The starting design is a 94-residue helical minibinder, modelled against a bacterial translation elongation factor-like protein.

Target sequence: MEIKVGTISHTYEKIGVAVVELIESLRVGDLIHISGHRSDLTQRVDSMQLEHQHVQAADRGQSVGLKVSGEVREHDIVYKIIEED

Starting design: MPERFEEIAEEFRRKLAEKIRRGELTEDALQRIFWDALAELRRDMKAEGYSAREFKEAALEMARQAKEKLDLGEFQDEMEDYAEYLADMILRNE

A model of the two together, with the target as the first chain:
Amino acid sequence: MEIKVGTISHTYEKIGVAVVELIESLRVGDLIHISGHRSDLTQRVDSMQLEHQHVQAADRGQSVGLKVSGEVREHDIVYKIIEED
Amino acid sequence: MPERFEEIAEEFRRKLAEKIRRGELTEDALQRIFWDALAELRRDMKAEGYSAREFKEAALEMARQAKEKLDLGEFQDEMEDYAEYLADMILRNE
Repeated sequence: MEIKVGTISHTYEKIGVAVVELIESLRVGDLIHISGHRSDLTQRVDSMQLEHQHVQAADRGQSVGLKVSGEVREHDIVYKIIEED
Repeated sequence: MPERFEEIAEEFRRKLAEKIRRGELTEDALQRIFWDALAELRRDMKAEGYSAREFKEAALEMARQAKEKLDLGEFQDEMEDYAEYLADMILRNE
């Protein structure tokens, strides 16, 4: 099952960071799927930052800097994958 | 440029150079040092009537000067992205 947790508002390609505008909580270790017109990336959340500090979790309404392992673009949707059963 | 741009940029480079000399320049150290410099720059530029766009341009210039004057190793090609990222995060927190 996948739930939308946010949308990418900006990317910084050379440092591999995407800014995610959260509408649901996100935690280091969560499995996420980033999907858009030209993007289809599945990864664990390895590192997140609020401002310049690493955080283990971020909440709805926050803008988090997320390390991404592949190509993502502005307006891509971030889903959290929740294993059933 | 704001009145204190060169003073702030020089202190930024001095702090980076100290970390480089000690073999202690990590991504975390770079971001902390850069954030502190950019936060100070933003406060001064805002007080002097500069726009957010002008602040981001100054942040990029600070990054370019550091690349020109220091051997930043693995961070050499990443400095402008760090400047943009950190400047954008400063502006979002206002």

The binder's helix 4 lies across the target's strand residues Tyr12, Val17, Val19 and Gly65 and a short helical stretch from Glu13 to Ile15. Along that helix, Asp81 hydrogen-bonds to the target backbone, Tyr85 covers a largely nonpolar patch, and Asp88, Arg92 and Asn93 add polar contacts. The binder's helix 2 meets target Gln49, Lys67 and the loop carrying Glu51, His52 and His54.

All structures here, and every gain, loss or lack of change, are computational estimates rather than measurements. Each step makes substitutions in the binder and is compared with the best design so far.

## Step 1: positions 31, 86 and 93

What happens with Gln31Leu in helix 2, plus Leu86His and Asn93Lys in helix 4?

The variant is predicted to bind worse. Leu31 gives up a hydrogen bond to target Gln49 and instead rests against Gln49, His52 and His54. His86 grazes target Glu51, where leucine grazed His52, and Lys93 replaces a hydrogen bond to Glu51 with a salt bridge. Meanwhile, binder Tyr85 loses touch with target Ile15. The new contacts may not repay that loss, since exposed salt bridges often contribute little. The starting design stays.

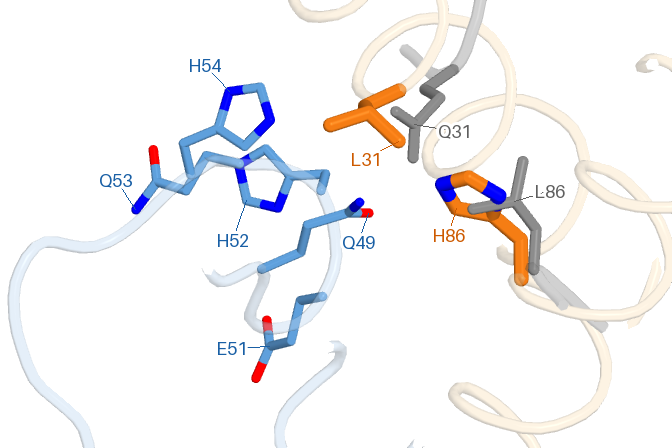
Gln31Leu and Leu86His near target Gln49, Glu51, His52 and His54, with old side chains gray, new ones orange and target residues blue. Dashes in these pictures mark polar contacts in a single prediction; only those that persist from model to model count as bonds in the text.

## Step 2: positions 31, 82 and 93

How does the starting design respond to Gln31Tyr, Tyr82Ser and Asn93Arg?

The predicted effect is negative, so all three are dropped. Tyr31 touches target Gln49 without hydrogen-bonding to it, and Arg93 only brushes target Glu51. In helix 4, Ser82 hardly reaches target Ile15, which the tyrosine ring covered. Uncovering that hydrophobic side chain is a plausible cost, though the substitutions cannot be judged separately.

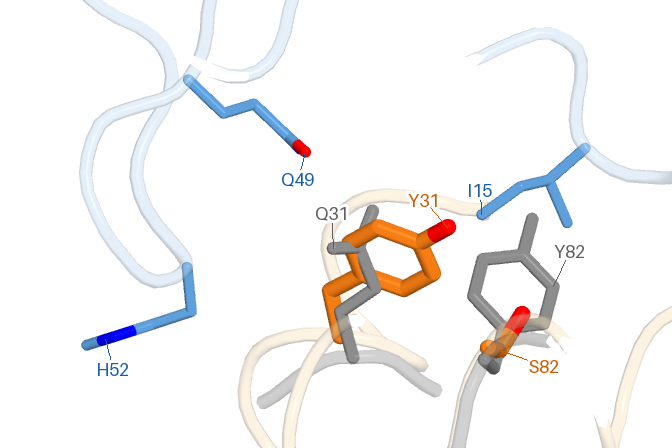
Gln31Tyr and Tyr82Ser beside target Ile15, Gln49 and His52.

## Step 3: positions 81, 84 and 93

What follows from Asp81Lys, Glu84Met and Asn93Arg, all in helix 4?

A large predicted loss follows, and the variant has no reliable placement on the target. In the starting design, which is retained, Glu84 leans on target Tyr12 and Asp81 hydrogen-bonds to the backbone of target Glu13 and Lys14. Backbone NH groups at the start of a helix often welcome a carboxylate. Lysine cannot accept their hydrogen bonds and would bring positive charge near Lys14, making it a likely contributor.

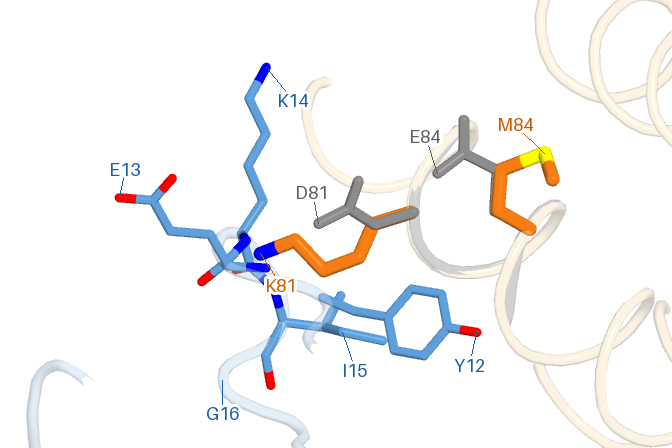
Asp81Lys and Glu84Met, overlaid on the earlier design's pose, beside target Tyr12 through Gly16.

## Step 4: positions 28, 81 and 85

What is the effect of Asp28Glu, Asp81Glu and Tyr85Phe?

Together they are expected to help, and this becomes the best design so far. Glu81 keeps the backbone hydrogen bonds to target Glu13 and Lys14 and adds one to Ile15, although it no longer nestles against that residue. Phe85 stays on target Tyr12, Ile15 and Val17, trading Val19 and Gly65 for Gln49. Glu28 loses the hydrogen bond to target His54, and binder Glu84 comes away from Tyr12.

The longer acid may reach the backbone better, and phenylalanine may suit a nonpolar patch because it has no hydroxyl to bury. Neither is tested alone.

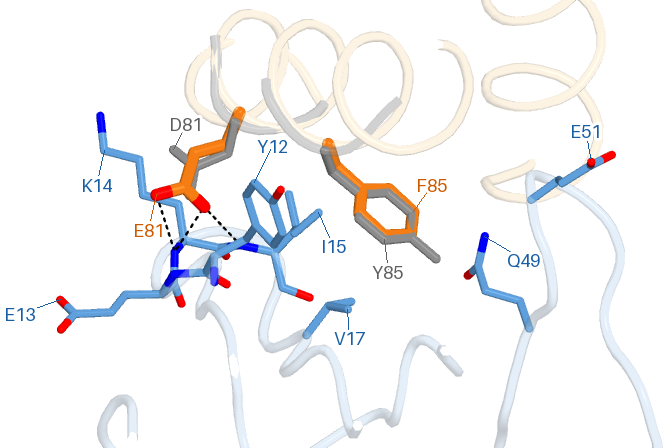
Tyr85Phe and Asp81Glu among target Tyr12, Glu13, Lys14, Ile15, Val17 and Gln49.

## Step 5: positions 34, 39 and 59

How do Phe34Leu and Ala39Val in helix 2, with Ala59Val in helix 3, change the prediction?

They bring a predicted gain and are carried forward. None of these positions makes lasting contact with the target, before or after. Elsewhere, binder Glu81 regains contact with target Ile15, and Phe85 with target Val19 and Gly65. Altered packing within the binder may seat helix 4 better, but that explanation is indirect.

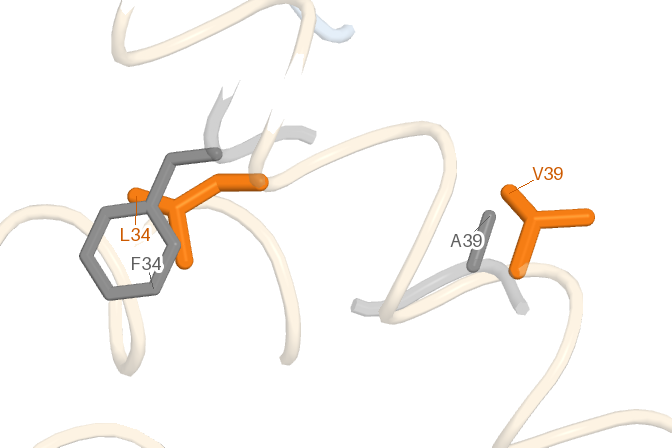
Phe34Leu and Ala39Val, with no target residue close enough to be drawn.

## Step 6: positions 81, 82 and 89

How does helix 4 fare with Glu81Leu, Tyr82Ile and Met89His?

This set is expected to hurt badly and is discarded. No dependable bound structure emerges, so only the old contacts offer clues. Leucine cannot reproduce Glu81's hydrogen bonds to the target backbone, which could leave those polar groups covered but unpaired. The Tyr82 ring on target Ile15 and the Met89 side chain on target Val19 and Glu51 are replaced too, so the cause may be shared.

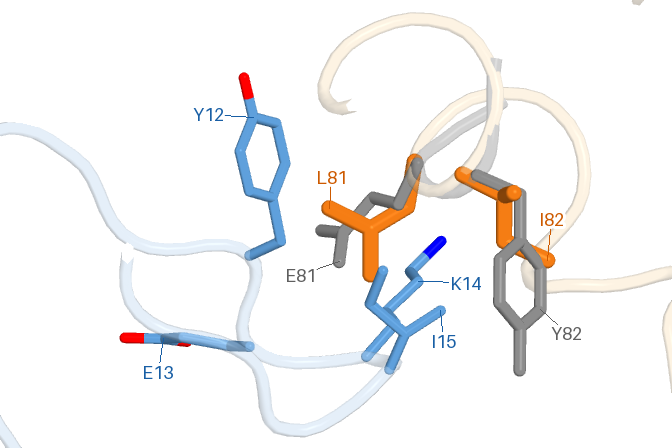
Glu81Leu and Tyr82Ile, overlaid on the earlier design's pose, near target Tyr12 through Ile15.

## Step 7: positions 27, 82 and 84

What do Glu27Met, Tyr82His and Glu84Tyr do?

Their predicted effect is strongly negative, and none is kept. Met27 skims target His54, where glutamate had no regular partner. His82 still lies against target Ile15. Tyr84 touches target Tyr12 but lacks the backbone hydrogen bond that Glu84 makes with it in the best design so far. Histidine may be a poorer hydrophobic partner than tyrosine, but these modest changes do not explain so large a drop.

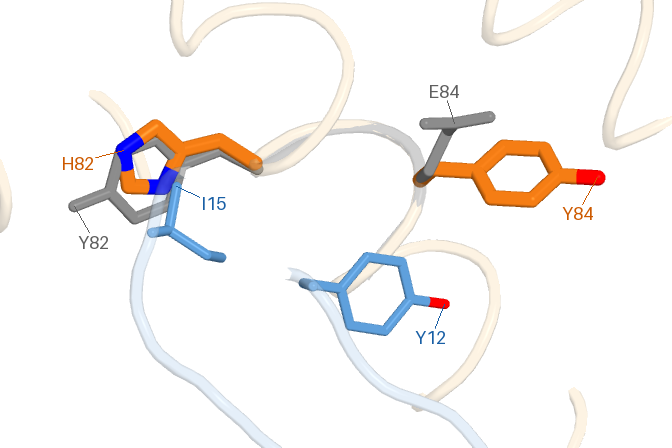
Glu84Tyr and Tyr82His next to target Tyr12 and Ile15.

## Step 8: positions 27, 78 and 86

Where do Glu27Ser, Glu78Tyr and Leu86Glu lead?

They lead to much worse predicted binding and are set aside. Position 27 remains without a steady partner. Glu78 lay against target Lys14 and Ile15, whereas Tyr78 meets only Lys14, and binder Glu81 also loses its packing against Ile15. Glu86 scarcely reaches target His52, on which leucine rested. Thinner coverage of Ile15, the removal of an acid near Lys14 and a new charge at a hydrophobic position could all contribute.

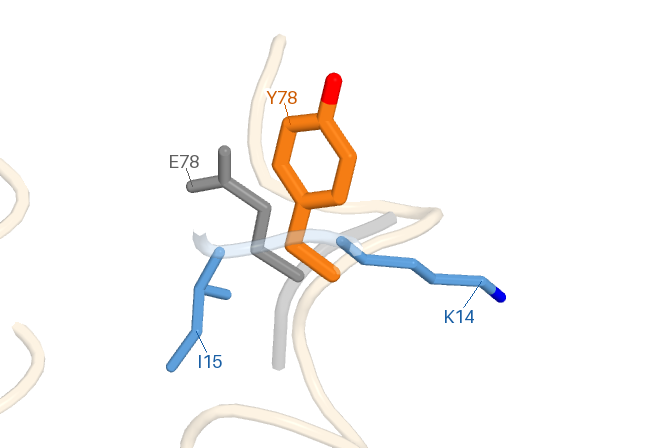
Glu78Tyr alongside target Lys14 and Ile15.

## Step 9: positions 77, 82 and 92

What comes of Asp77Leu, Tyr82Leu and Arg92Glu in helix 4?

The result is a predicted loss, leaving the best design so far unchanged. Position 77 only grazes target Lys14 either way. Leu82 makes little contact with target Ile15, and binder Glu81 loses its packing there.

Arg92 formed a salt bridge with target Glu21, hydrogen-bonded to Ser9 and touched Val19. Glu92 finds hydrogen bonds to target His10 and Ser63, but puts negative charge near Glu21. Repulsion and the looser fit around Ile15 may outweigh those bonds and a new contact between binder Met89 and target Leu50.

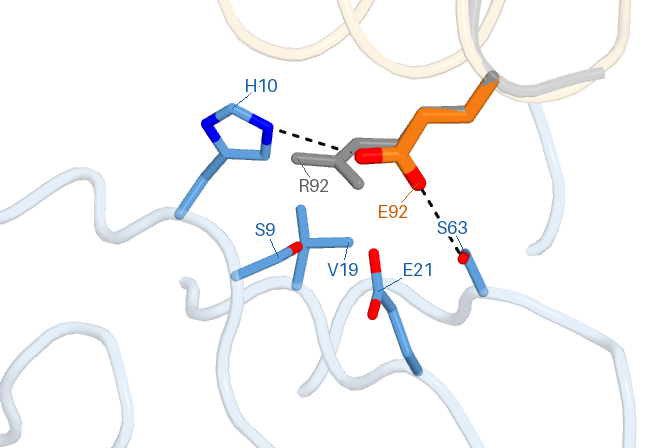
Arg92Glu amid target Ser9, His10, Val19, Glu21 and Ser63.

## Step 10: positions 31 and 89

What happens when Gln31Ala is paired with Met89Thr?

The pair is predicted to bind better and becomes the best design so far. Ala31 sits against target His52, and the hydrogen bond to target Gln49 passes from Gln31 to binder Tyr82. Binder Glu27 now rests on target His54. There are costs: Thr89 leaves target Val19 and only skims Glu51, while binder Glu81, Phe85 and Leu86 lose packing against target Ile15, Val19 and His52, respectively.

A small residue at 31 may let helix 2 settle against the loop and give Tyr82 access to Gln49. That fits the earlier losses with bulkier leucine and tyrosine, although Thr89 may share the credit.

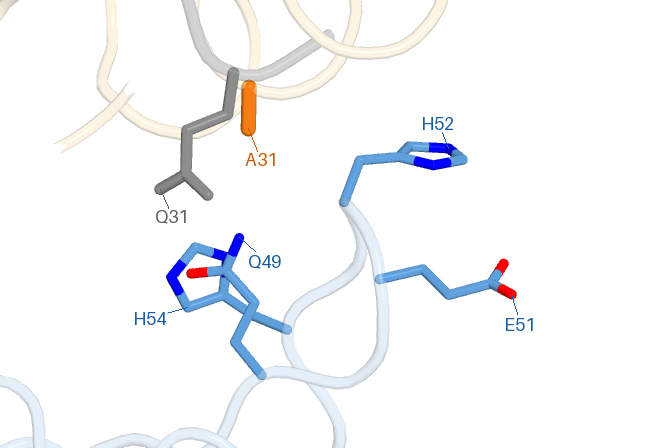
Gln31Ala facing target Gln49, Glu51, His52 and His54.

## Step 11: positions 28, 81 and 86

How do Glu28Asp, Glu81Ile and Leu86Met compare with the best design so far?

They give a steep predicted loss and are not kept. The binder's position becomes uncertain. Glu28 had no consistent target contact, and Leu86 only brushed target Gln49 and Glu51. Glu81, however, hydrogen-bonded to the backbone of target Lys14 and Ile15. Isoleucine's side chain cannot do that, which makes it the likeliest cause.

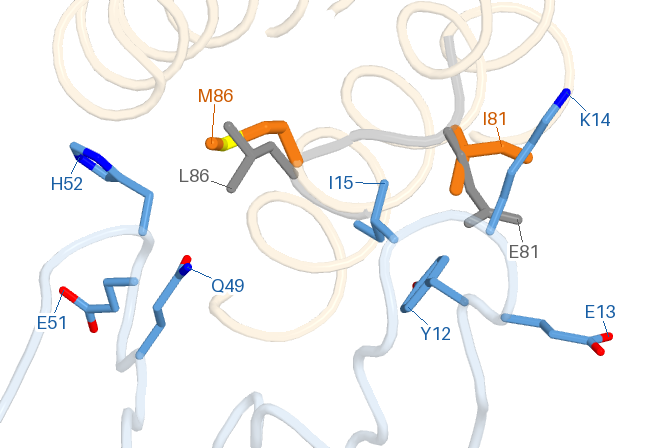
Glu81Ile and Leu86Met with target Tyr12 through Ile15, Gln49, Glu51 and His52.

## Step 12: positions 82 and 85

What is the effect of Tyr82Thr with Phe85Met?

These substitutions are expected to hurt greatly, and no trustworthy binding arrangement is found. Threonine is probably too short both to cover target Ile15 and to hydrogen-bond to Gln49, as Tyr82 does. Methionine is hydrophobic but lacks the flat, rigid face that Phe85 presents to target Tyr12, Ile15, Val17, Gln49 and Gly65. Both rings stay.

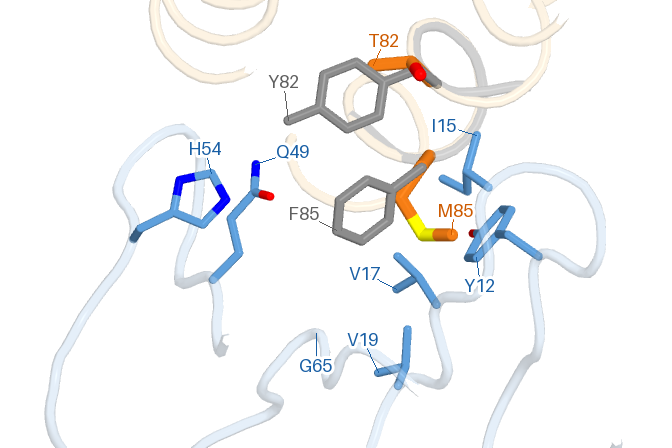
Phe85Met and Tyr82Thr, overlaid on the earlier design's pose, near target Tyr12, Ile15, Val17, Val19 and Gln49.

## Step 13: positions 27 and 81

What results from Glu27His and Glu81Tyr?

The variant is predicted to bind far worse, with no well-defined position on the target, and is dropped. Glu27 rested on target His54, so its replacement may matter. At 81, tyrosine's bulky ring and neutral hydroxyl are probably poor stand-ins for a carboxylate directed at the target backbone.

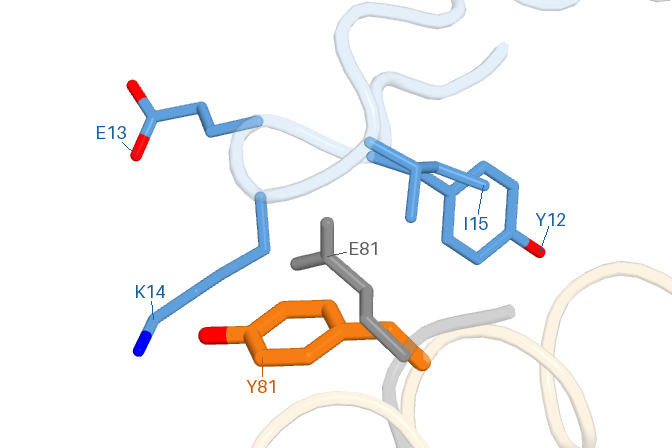
Glu81Tyr beside target Tyr12, Glu13, Lys14 and Ile15.

## Step 14: positions 81, 88 and 92

How does the design respond to Glu81Gln, Asp88Glu and Arg92Glu?

The predicted effect is sharply negative, and the binder cannot be placed with confidence. Glutamine has nearly glutamate's shape and can accept hydrogen bonds, so the result hints that charge matters at 81. However, lengthening Asp88 could disturb its hydrogen bond to target Tyr12. Arg92 now only grazes target Tyr12 and Val19, but glutamate there could again approach target Glu21. None is adopted.

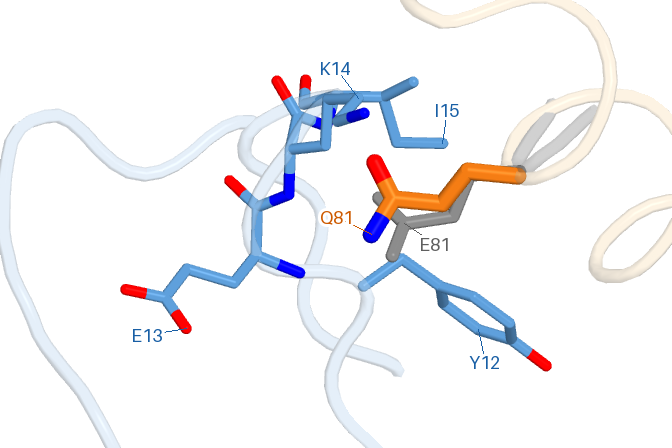
Glu81Gln, overlaid on the earlier design's pose, by target Tyr12 through Ile15.

## Step 15: positions 31, 82 and 85

What do Ala31His, Tyr82Pro and Phe85Asn bring?

They bring a large predicted loss and are discarded. The modelled complex is too uncertain to show new contacts. Histidine may crowd target His52, against which Ala31 fits. Proline removes Tyr82's ring and hydroxyl and tends to disrupt a helix, while asparagine offers a small polar group to the largely hydrophobic patch under Phe85.

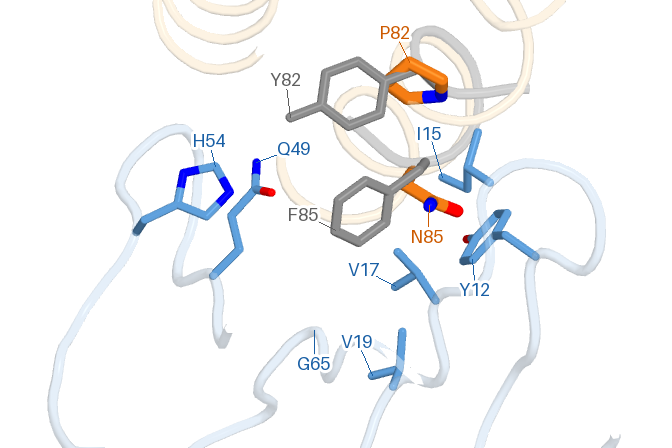
Phe85Asn and Tyr82Pro, overlaid on the earlier design's pose, near target Tyr12, Ile15, Val17, Val19 and Gln49.

## Step 16: positions 77, 81 and 82

What follows from Asp77Leu, Glu81Asp and Tyr82Asn?

This combination is expected to hurt considerably and is not kept. Leu77 brushes target Lys14, as aspartate did. Asp81 hydrogen-bonds to the backbone of target Glu13 and Lys14, as in the starting design. Asn82 hardly touches target Ile15 and loses the bond to Gln49. The binder shifts, pulling its Glu27 away from target His54 and its Ala31 and Arg32 away from His52. Since aspartate still engages the backbone, losing Tyr82 seems the likelier cause.

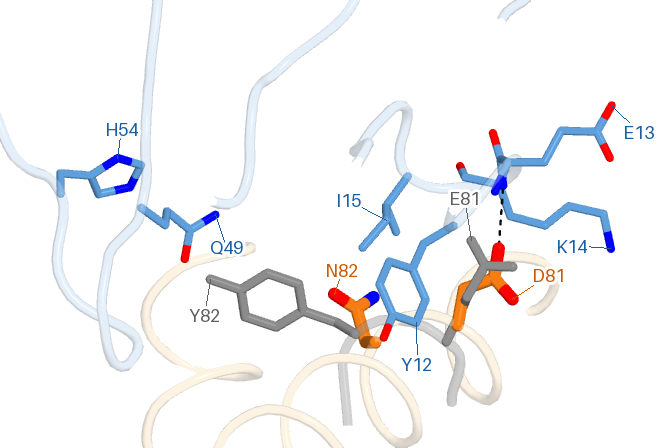
Glu81Asp and Tyr82Asn with target Tyr12 through Ile15, Gln49 and His54.

## What this target wants

The best design overall comes from step 10 and carries Asp28Glu, Gln31Ala, Phe34Leu, Ala39Val, Ala59Val, Asp81Glu, Tyr85Phe and Met89Thr. It is predicted to bind far better than the starting design, with a confidently modelled interface.

Final design: MPERFEEIAEEFRRKLAEKIRRGELTEEALARILWDALVELRRDMKAEGYSAREFKEAVLEMARQAKEKLDLGEFQDEMEEYAEFLADTILRNE

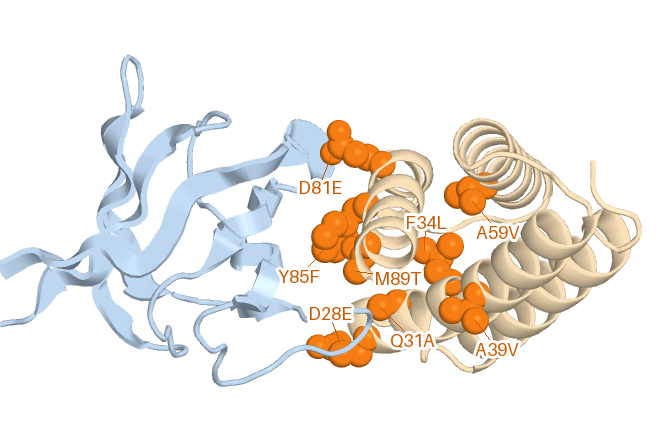
The final complex, with the target pale blue, the binder pale orange and side chains that differ from the start shown as orange spheres.

Because substitutions always come in groups, individual preferences are inferred. The predictions favor an interface centered on binder positions 81, 82 and 85. Position 81 calls for an acid, with glutamate in the best design, to hydrogen-bond to the backbone around target Lys14 and Ile15. Position 82 favors tyrosine, covering target Ile15 and bonding to Gln49. Position 85 suits an aromatic ring, here phenylalanine, over target Tyr12, Ile15, Val17 and Gly65.

Around this center, the best design keeps binder Glu78 against target Ile15, with Asp88 and Asn93 hydrogen-bonded to target Tyr12 and Glu51. In helix 2, a small Ala31 joins Glu27, Arg32 and Trp35 against the target loop from Glu51 to His54. Hydrophobic packing at binder positions 34, 39 and 59 also appears to matter.

The predictions argue against neutral or positive side chains at 81, removing the rings at 82 or 85, bulk at 31, and an acid at 92 near target Glu21.